# Minibinder variants against a bacterial DUF4180 domain-containing protein

The target is a bacterial DUF4180 domain-containing protein.

Target sequence: MQVQVIGDHRVLVLPRTGPSLGASEANDLVGDAWGYDASVVAVPVERLDPAFFQLSSGVAGEITQKLVNYRLHLAVVGDVSEHVAASDALRAFVVESNRGRHVWFVADDDELTERLAG

Starting binder sequence: RREEVERLAERLRDRLLRKYGMPRSDARIPIFRDNGGWAAFVFLSDDDDFLFATVTIRGDDVRINAPQ

Co-folded model of the target and the binder:
């Protein structure tokens, strides 16, 4: 893991390889963010439990609520186009999240930088 | 029925708004078809909080997944 400073944010960037991240790992993400004094946790799409993208599973809700309760931002980095094409619900979640200031879906590191530097 | 899922989602929205002390203007409820039924997503978001819940009706099967 590494920290990048983008605008006013310290971003904890998770590696692309590692254990699957589901609801039970949310406390570990908070702890890691605190240990690095980060305000944003950047998670590559391939690190997420596939259940994250099945919104009725509750995984996305638990992860996002946990991070937001501890005043952390979640950035999901990578290509979600297949997930969005397969699910109108996920498309709505992505659209509504990206309109806000808590959870962001970005295609790559450049898009994350643009969102945070603005 | 769409109207049924909408009514359930509106009641859930109101309960969550009261619980978290948020104004109704911070809530959105998009509604979608879901494999022969209907689903509603209740999004509540302001500067400090972000919550979402789902309500799904498929025949007689009603499922609610909401934050605690």
């Amino acid at each position: 893991m590494q920290v990048q400073v983008i605008g006013d944010h310290r971003v904890l960037v998770l590696p692309r390889t590692g254990p699957s991240l589901g609801a039970s790992e949310a406390n570990d993400l908070v702890g890691d963010a605190w240990g690095y004094d980060a305000s944003v946790v950047a998670v590559p799409v391939e690190r997420l439990d596939p259940a994250f993208f099945q919104l009725s599973s509750g995984v996305a809700g638990e992860i996002t609520q946990k991070l937001v309760n501890y005043r952390l931002h979640l950035a999901v980095v990578g290509d979600v186009s297949e997930h969005v094409a397969a699910s109108d619900a996920l498309r709505a979640f992505v659209v509504e999240s990206n309109r806000g200031r808590h959870v962001w879906f970005v295609a790559d590191d450049d898009e994350l930088t643009e969102r945070l530097a603005g | 029925r769409r109207e049924e899922v909408e009514r359930l989602a509106e009641r859930l929205r109101d309960r969550l708004l009261r619980k978290y002390g948020m104004p109704r203007s911070d809530a959105r409820i998009p509604i979608f078809r879901d494999n022969g039924g209907w689903a509603a997503f209740v999004f509540l978001s302001d500067d400090d909080d972000f919550l979402f819940a789902t309500v799904t009706i498929r025949g007689d099967d009603v499922r609610i997944n909401a934050p605690q």

All structures and outcomes described here are computed predictions, not measurements.

## F43->Q

The binder bearing F43->Q is predicted to engage the target less tightly than the starting design does. On the binder's second strand, F43 rests against F93 and E96 of a target helix. The glutamine design cannot be placed reliably, so its contacts are unknown, but losing the aromatic surface is a plausible cause. The starting design remains the current lead.

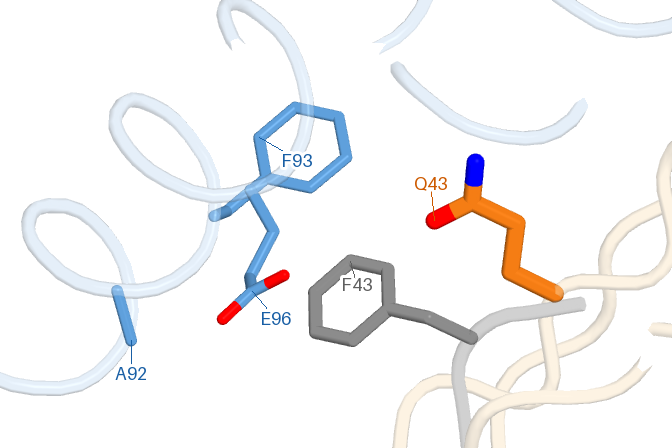
F43->Q, with the old side chain in gray, the new one in orange, and target residues A92, F93 and E96 in blue. Dashes in these pictures mark polar contacts in a single prediction; the discussion ignores those that don't recur across predictions.

## F43->E

The binder is altered by F43->E, and its modelled grip on the target loosens. Again, no dependable bound structure emerges. Glutamate removes the ring that meets target F93 and would put a negative charge near target E96, either of which could be costly. The change is dropped.

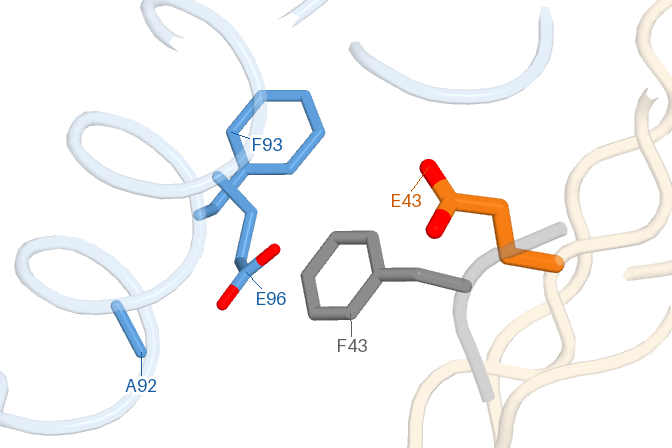
F43->E, with target residues A92, F93 and E96.

## D48->P

D48->P leaves a weaker predicted binder and is not kept. Binder D48 lies in a loop and makes a backbone hydrogen bond with target R71. Proline restricts the backbone and lacks an amide hydrogen, so it may distort this loop, although the new complex is too uncertain to show how.

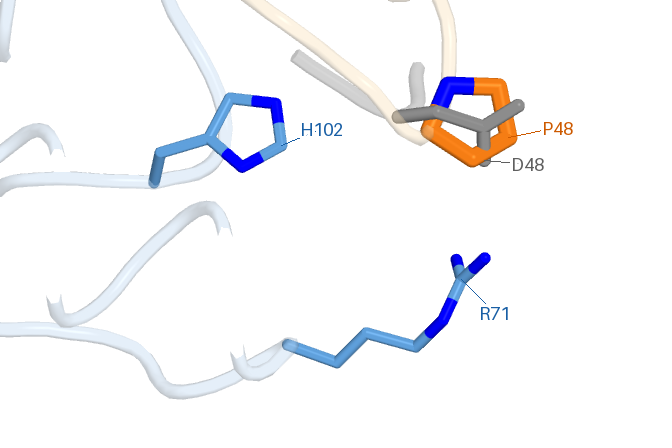
D48->P, with target residues R71 and H102.

## P67->Y

With P67->Y, the binder is expected to hold the target less tightly than the current lead does. P67, in a loop near the binder's C terminus, only grazes target Q65. That marginal contact does not explain the loss, and the tyrosine design has no well-defined placement to examine. Proline stays.

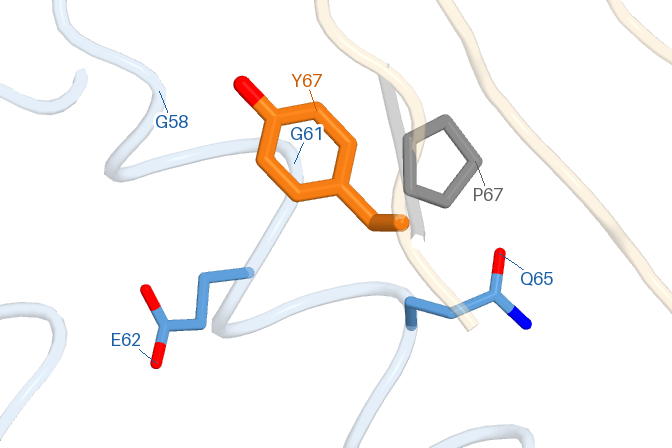
P67->Y, with target residues G58, G61, E62 and Q65.

## F50->V

The change F50->V loosens the binder's computed grip. From the third strand, binder F50 sits among target T64, V68, F93, H102 and V103. The valine design gives no trustworthy view of the interface, but its short, branched side chain probably cannot span this largely nonpolar patch. F50 is retained.

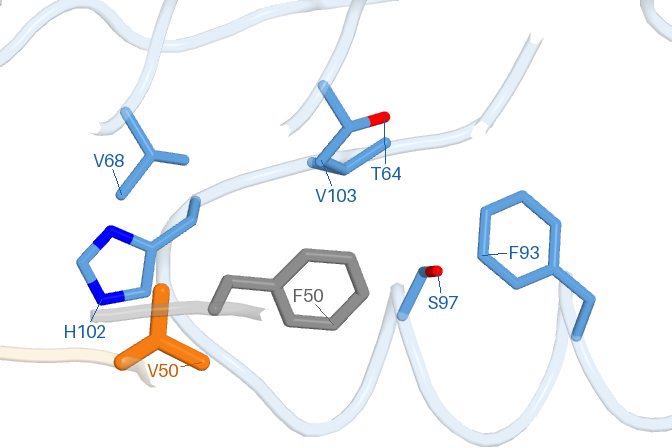
F50->V, with target residues T64, V68, F93, S97, H102 and V103.

## D49->H

D49->H makes a stronger predicted binder, which becomes the current lead. On the binder's third strand, D49 forms a salt bridge with target R71 and a backbone hydrogen bond with target H102. Histidine gives up both and only brushes H102, while the neighbouring binder residue F50 gains packing against target S97. The benefit may come from better seating of F50, since the histidine's own contacts do not account for it.

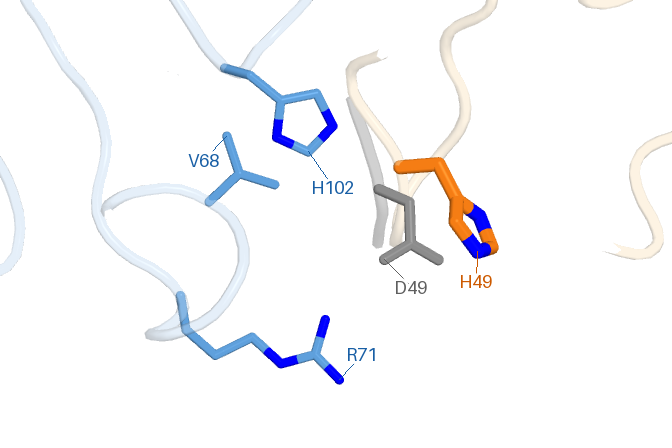
D49->H, with target residues V68, R71 and H102.

## F50->H

The binder bearing F50->H is predicted to engage the target about as tightly as the current lead does. Histidine keeps the packing against target T64, F93, S97, H102 and V103 but loses V68. It adds a hydrogen bond to target S97 and a backbone hydrogen bond to target Q65.

Elsewhere, binder D47 and D48 gain backbone hydrogen bonds to target R71 and Q65, respectively. Binder R28 stops packing against target E96, and binder N65 loses its hydrogen bond to the backbone of target S56. Set beside the valine result, this suggests that the site favors a flat ring and tolerates some polarity in it. The current lead keeps F50.

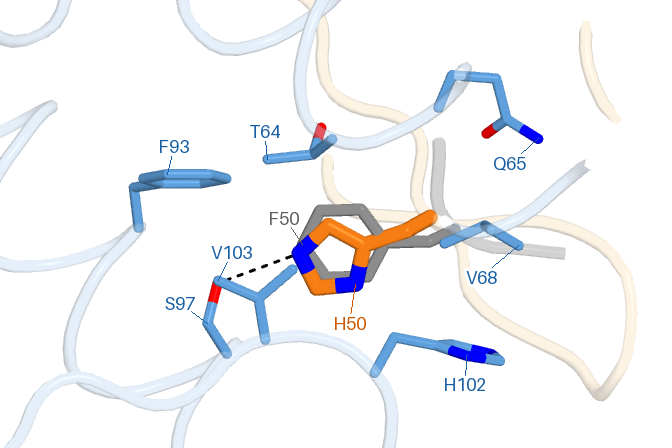
F50->H, with target residues T64, Q65, V68, F93, S97, H102 and V103.

## R28->H

The binder is altered by R28->H, and its modelled grip stays much as it was. R28, in a binder loop, lies against target E96 and forms a salt bridge with it, but also sits near the positive charge of target R99. Histidine keeps the packing and hydrogen bonds to E96 instead. Giving up both an attraction and a repulsion may roughly balance out. The change is not carried forward.

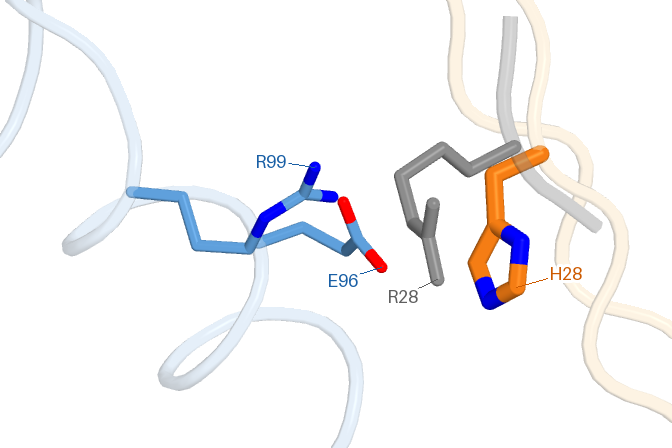
R28->H, with target residues E96 and R99.

## D46->S

D46->S leaves an about equally good binder in the prediction. At this position on the binder's second strand, aspartate and serine both make a backbone hydrogen bond to target H102. A main-chain contact plausibly depends little on which of the two side chains is present. D46 stays in the current lead.

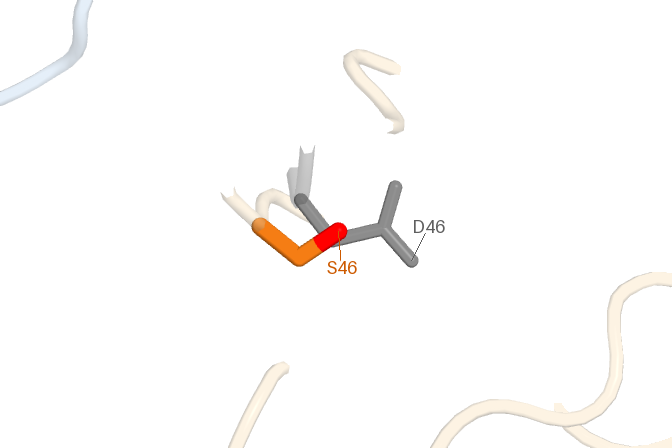
D46->S, with no target residue near enough to be drawn.

## F41->L

The binder bearing F41->L is predicted to engage the target far more tightly than the current lead does. From the binder's second strand, both side chains lie against target A92 and F93, so the contacts alone do not explain the large gain. The smaller, more flexible leucine may fit the helix surface more comfortably while remaining hydrophobic. This design, carrying H49 and L41, becomes the current lead.

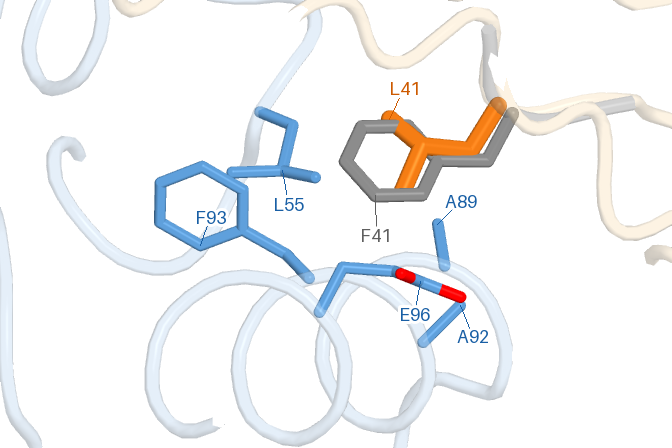
F41->L, with target residues L55, A89, A92, F93 and E96.

## D34->E

After D34->E, the binder's computed grip is essentially unchanged. D34, on the binder's first strand, has no consistent contact with the target, and the longer glutamate just reaches target A89. Keeping the same charge at the edge of the interface appears to matter little, and the change is set aside.

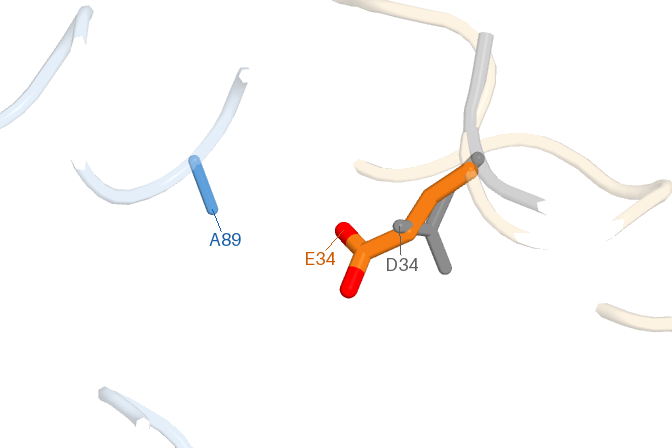
D34->E, with target residue A89.

## F43->K

F43->K yields a weaker predicted binder. Lysine still lies along target E96 and hydrogen bonds to its backbone, but loses the phenylalanine's contact with target F93. Binder F50 also loses packing against target V68 and S97, as does binder T54 against target L55.

In return, binder P30 and F32 gain packing against target E96 and A92, respectively, and binder D48 gains a backbone hydrogen bond to target Q65. These additions apparently cannot replace the lost nonpolar contacts, even with a charge that complements E96. F43 is retained.

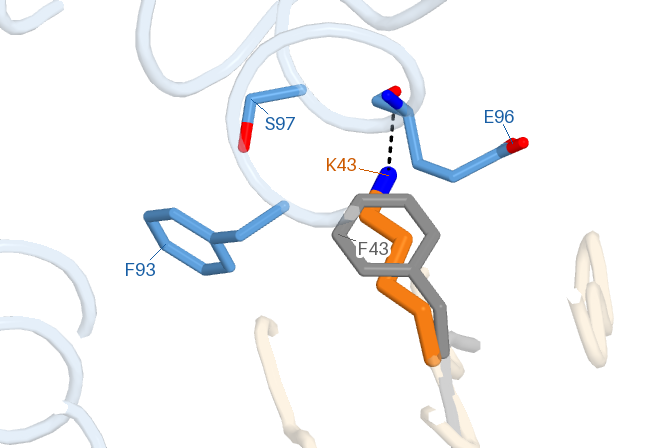
F43->K, with target residues F93, E96 and S97.

## A39->I

With A39->I, the binder is expected to hold the target more tightly than the current lead does. A39, on the binder's second strand, makes no lasting contact, whereas isoleucine reaches target L55 and S56. Binder L41 gains packing against target L55 and A89, and binder F32 against target A92.

Meanwhile, binder R28 loses its packing and salt bridge with target E96 and is no longer close to target R99. The broader hydrophobic contact probably outweighs the lost ion pair. I39 joins H49 and L41 in the current lead.

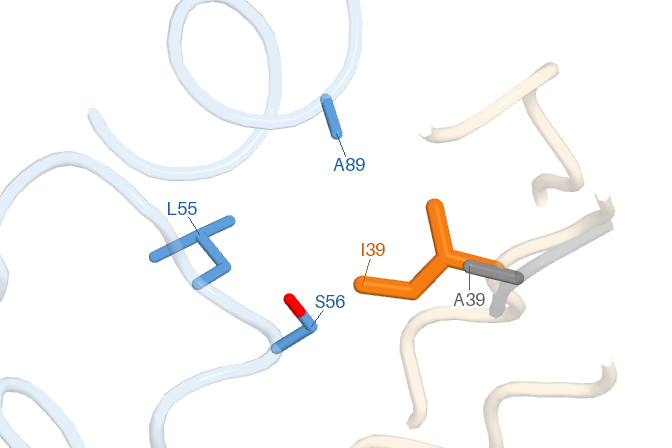
A39->I, with the old binder laid onto the new pose beside target residues L55, S56 and A89.

## F43->V

The binder is altered by F43->V, and its modelled grip loosens sharply. F43 covers target F93, E96 and S97, while valine maintains no contact with the target. Binder I39 also loses target L55 and S56, and binder F50 loses target T64.

Binder Y20 gains a hydrogen bond to target Q65, and binder R28 recovers its salt bridge with target E96, again near the like charge of target R99. Taken with the glutamine, glutamate and lysine designs, this suggests that position 43 needs the reach and breadth of a ring as well as nonpolar character. The current lead is unchanged.

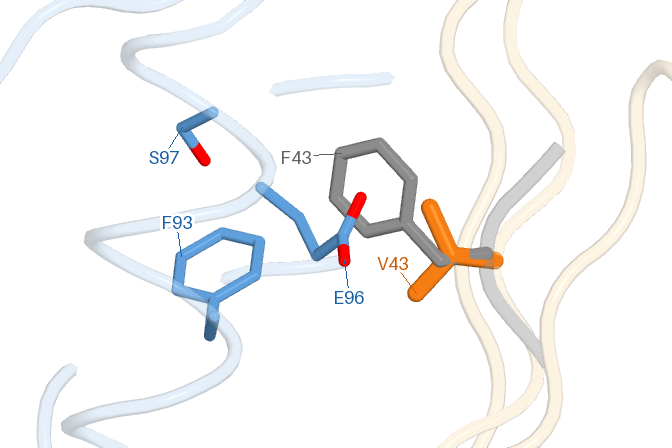
F43->V, with target residues F93, E96 and S97.

## L51->N

L51->N leaves a far weaker predicted binder. L51, on the binder's third strand, only skims target Q65, whereas asparagine hydrogen bonds to it. Binder Y20 also gains a hydrogen bond to Q65, and binder R28 regains its packing and salt bridge with target E96.

However, binder F50 loses its backbone hydrogen bond to target Q65, and binder I39 loses target L55. These exchanges do not clearly explain so large a drop. Asparagine is generally less suited to strands than leucine and may unsettle the segment that presents F50 and F52. Leucine stays.

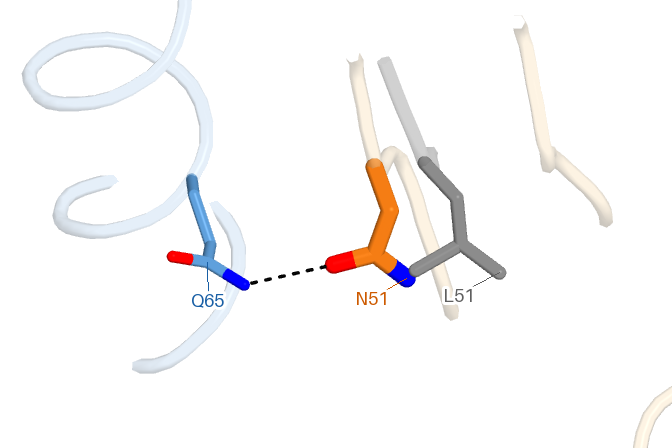
L51->N, with target residue Q65.

## F32->K

The binder bearing F32->K is predicted to engage the target less tightly than the current lead does. On the binder's first strand, F32 lies across target D88, A89 and A92. Lysine keeps D88 and A89 but loses A92, and shows no salt bridge with D88. Binder F50 also loses its backbone hydrogen bond to target Q65. A broad ring likely covers the two alanines better than a flexible, charged chain, and the change is not kept.

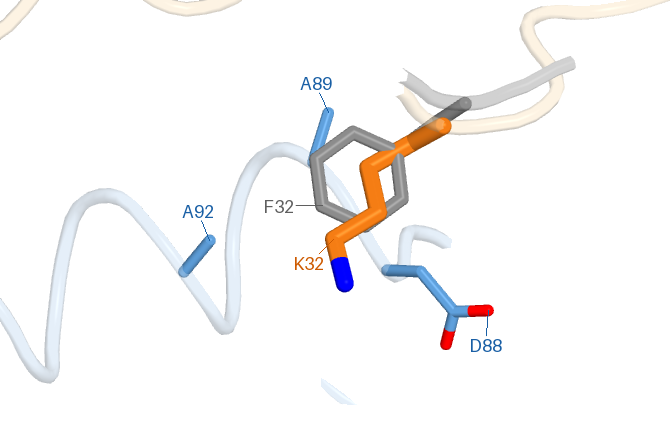
F32->K, with target residues D88, A89 and A92.

## D49->H, F41->L and A39->I together

The best design overall carries D49->H, F41->L and A39->I. It is predicted to bind far more tightly than the starting design, and its interface is modelled with confidence.

Final binder sequence: RREEVERLAERLRDRLLRKYGMPRSDARIPIFRDNGGWIALVFLSDDDHFLFATVTIRGDDVRINAPQ

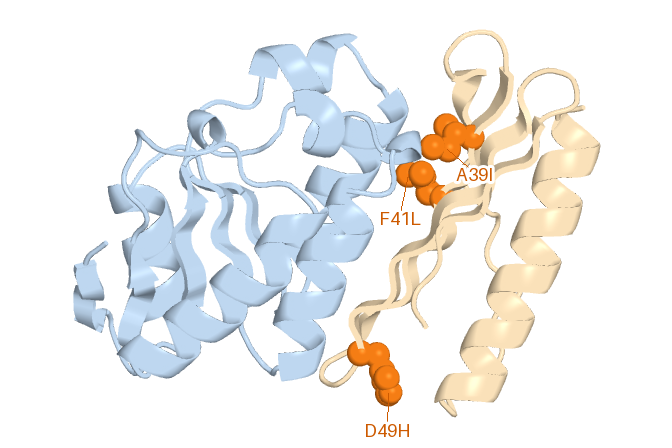
The whole final complex, with the target in pale blue, the binder in pale orange, and side chains that differ from the start as orange spheres.

The predictions favor a binder whose strands present a hydrophobic face to the target's helices. Rings are preferred at three binder positions: F32 over target D88, A89 and A92; F43 against target F93, E96 and S97; and F50 among target T64, V68, F93, H102 and V103, where histidine serves about as well. Medium-sized aliphatic side chains suit binder positions 39 and 41, with isoleucine reaching target L55 and S56, and leucine meeting target L55 and A89. Histidine is favored over aspartate at binder position 49.

Around this core, binder D46, D47 and H49 make backbone hydrogen bonds to target H102 in the final design. Binder F52 adds packing against target L55 and F93, and binder D47 forms a salt bridge with target R101, though no design tests these two positions. The changes tried at binder positions 28, 34 and 46 make little difference.

The predictions argue against polar, charged or short side chains at binder position 43, and against lysine at 32, proline at 48, valine at 50, asparagine at 51 and tyrosine at 67. Overall, they favor preserving well-fitted nonpolar packing over trading it for an extra hydrogen bond or salt bridge.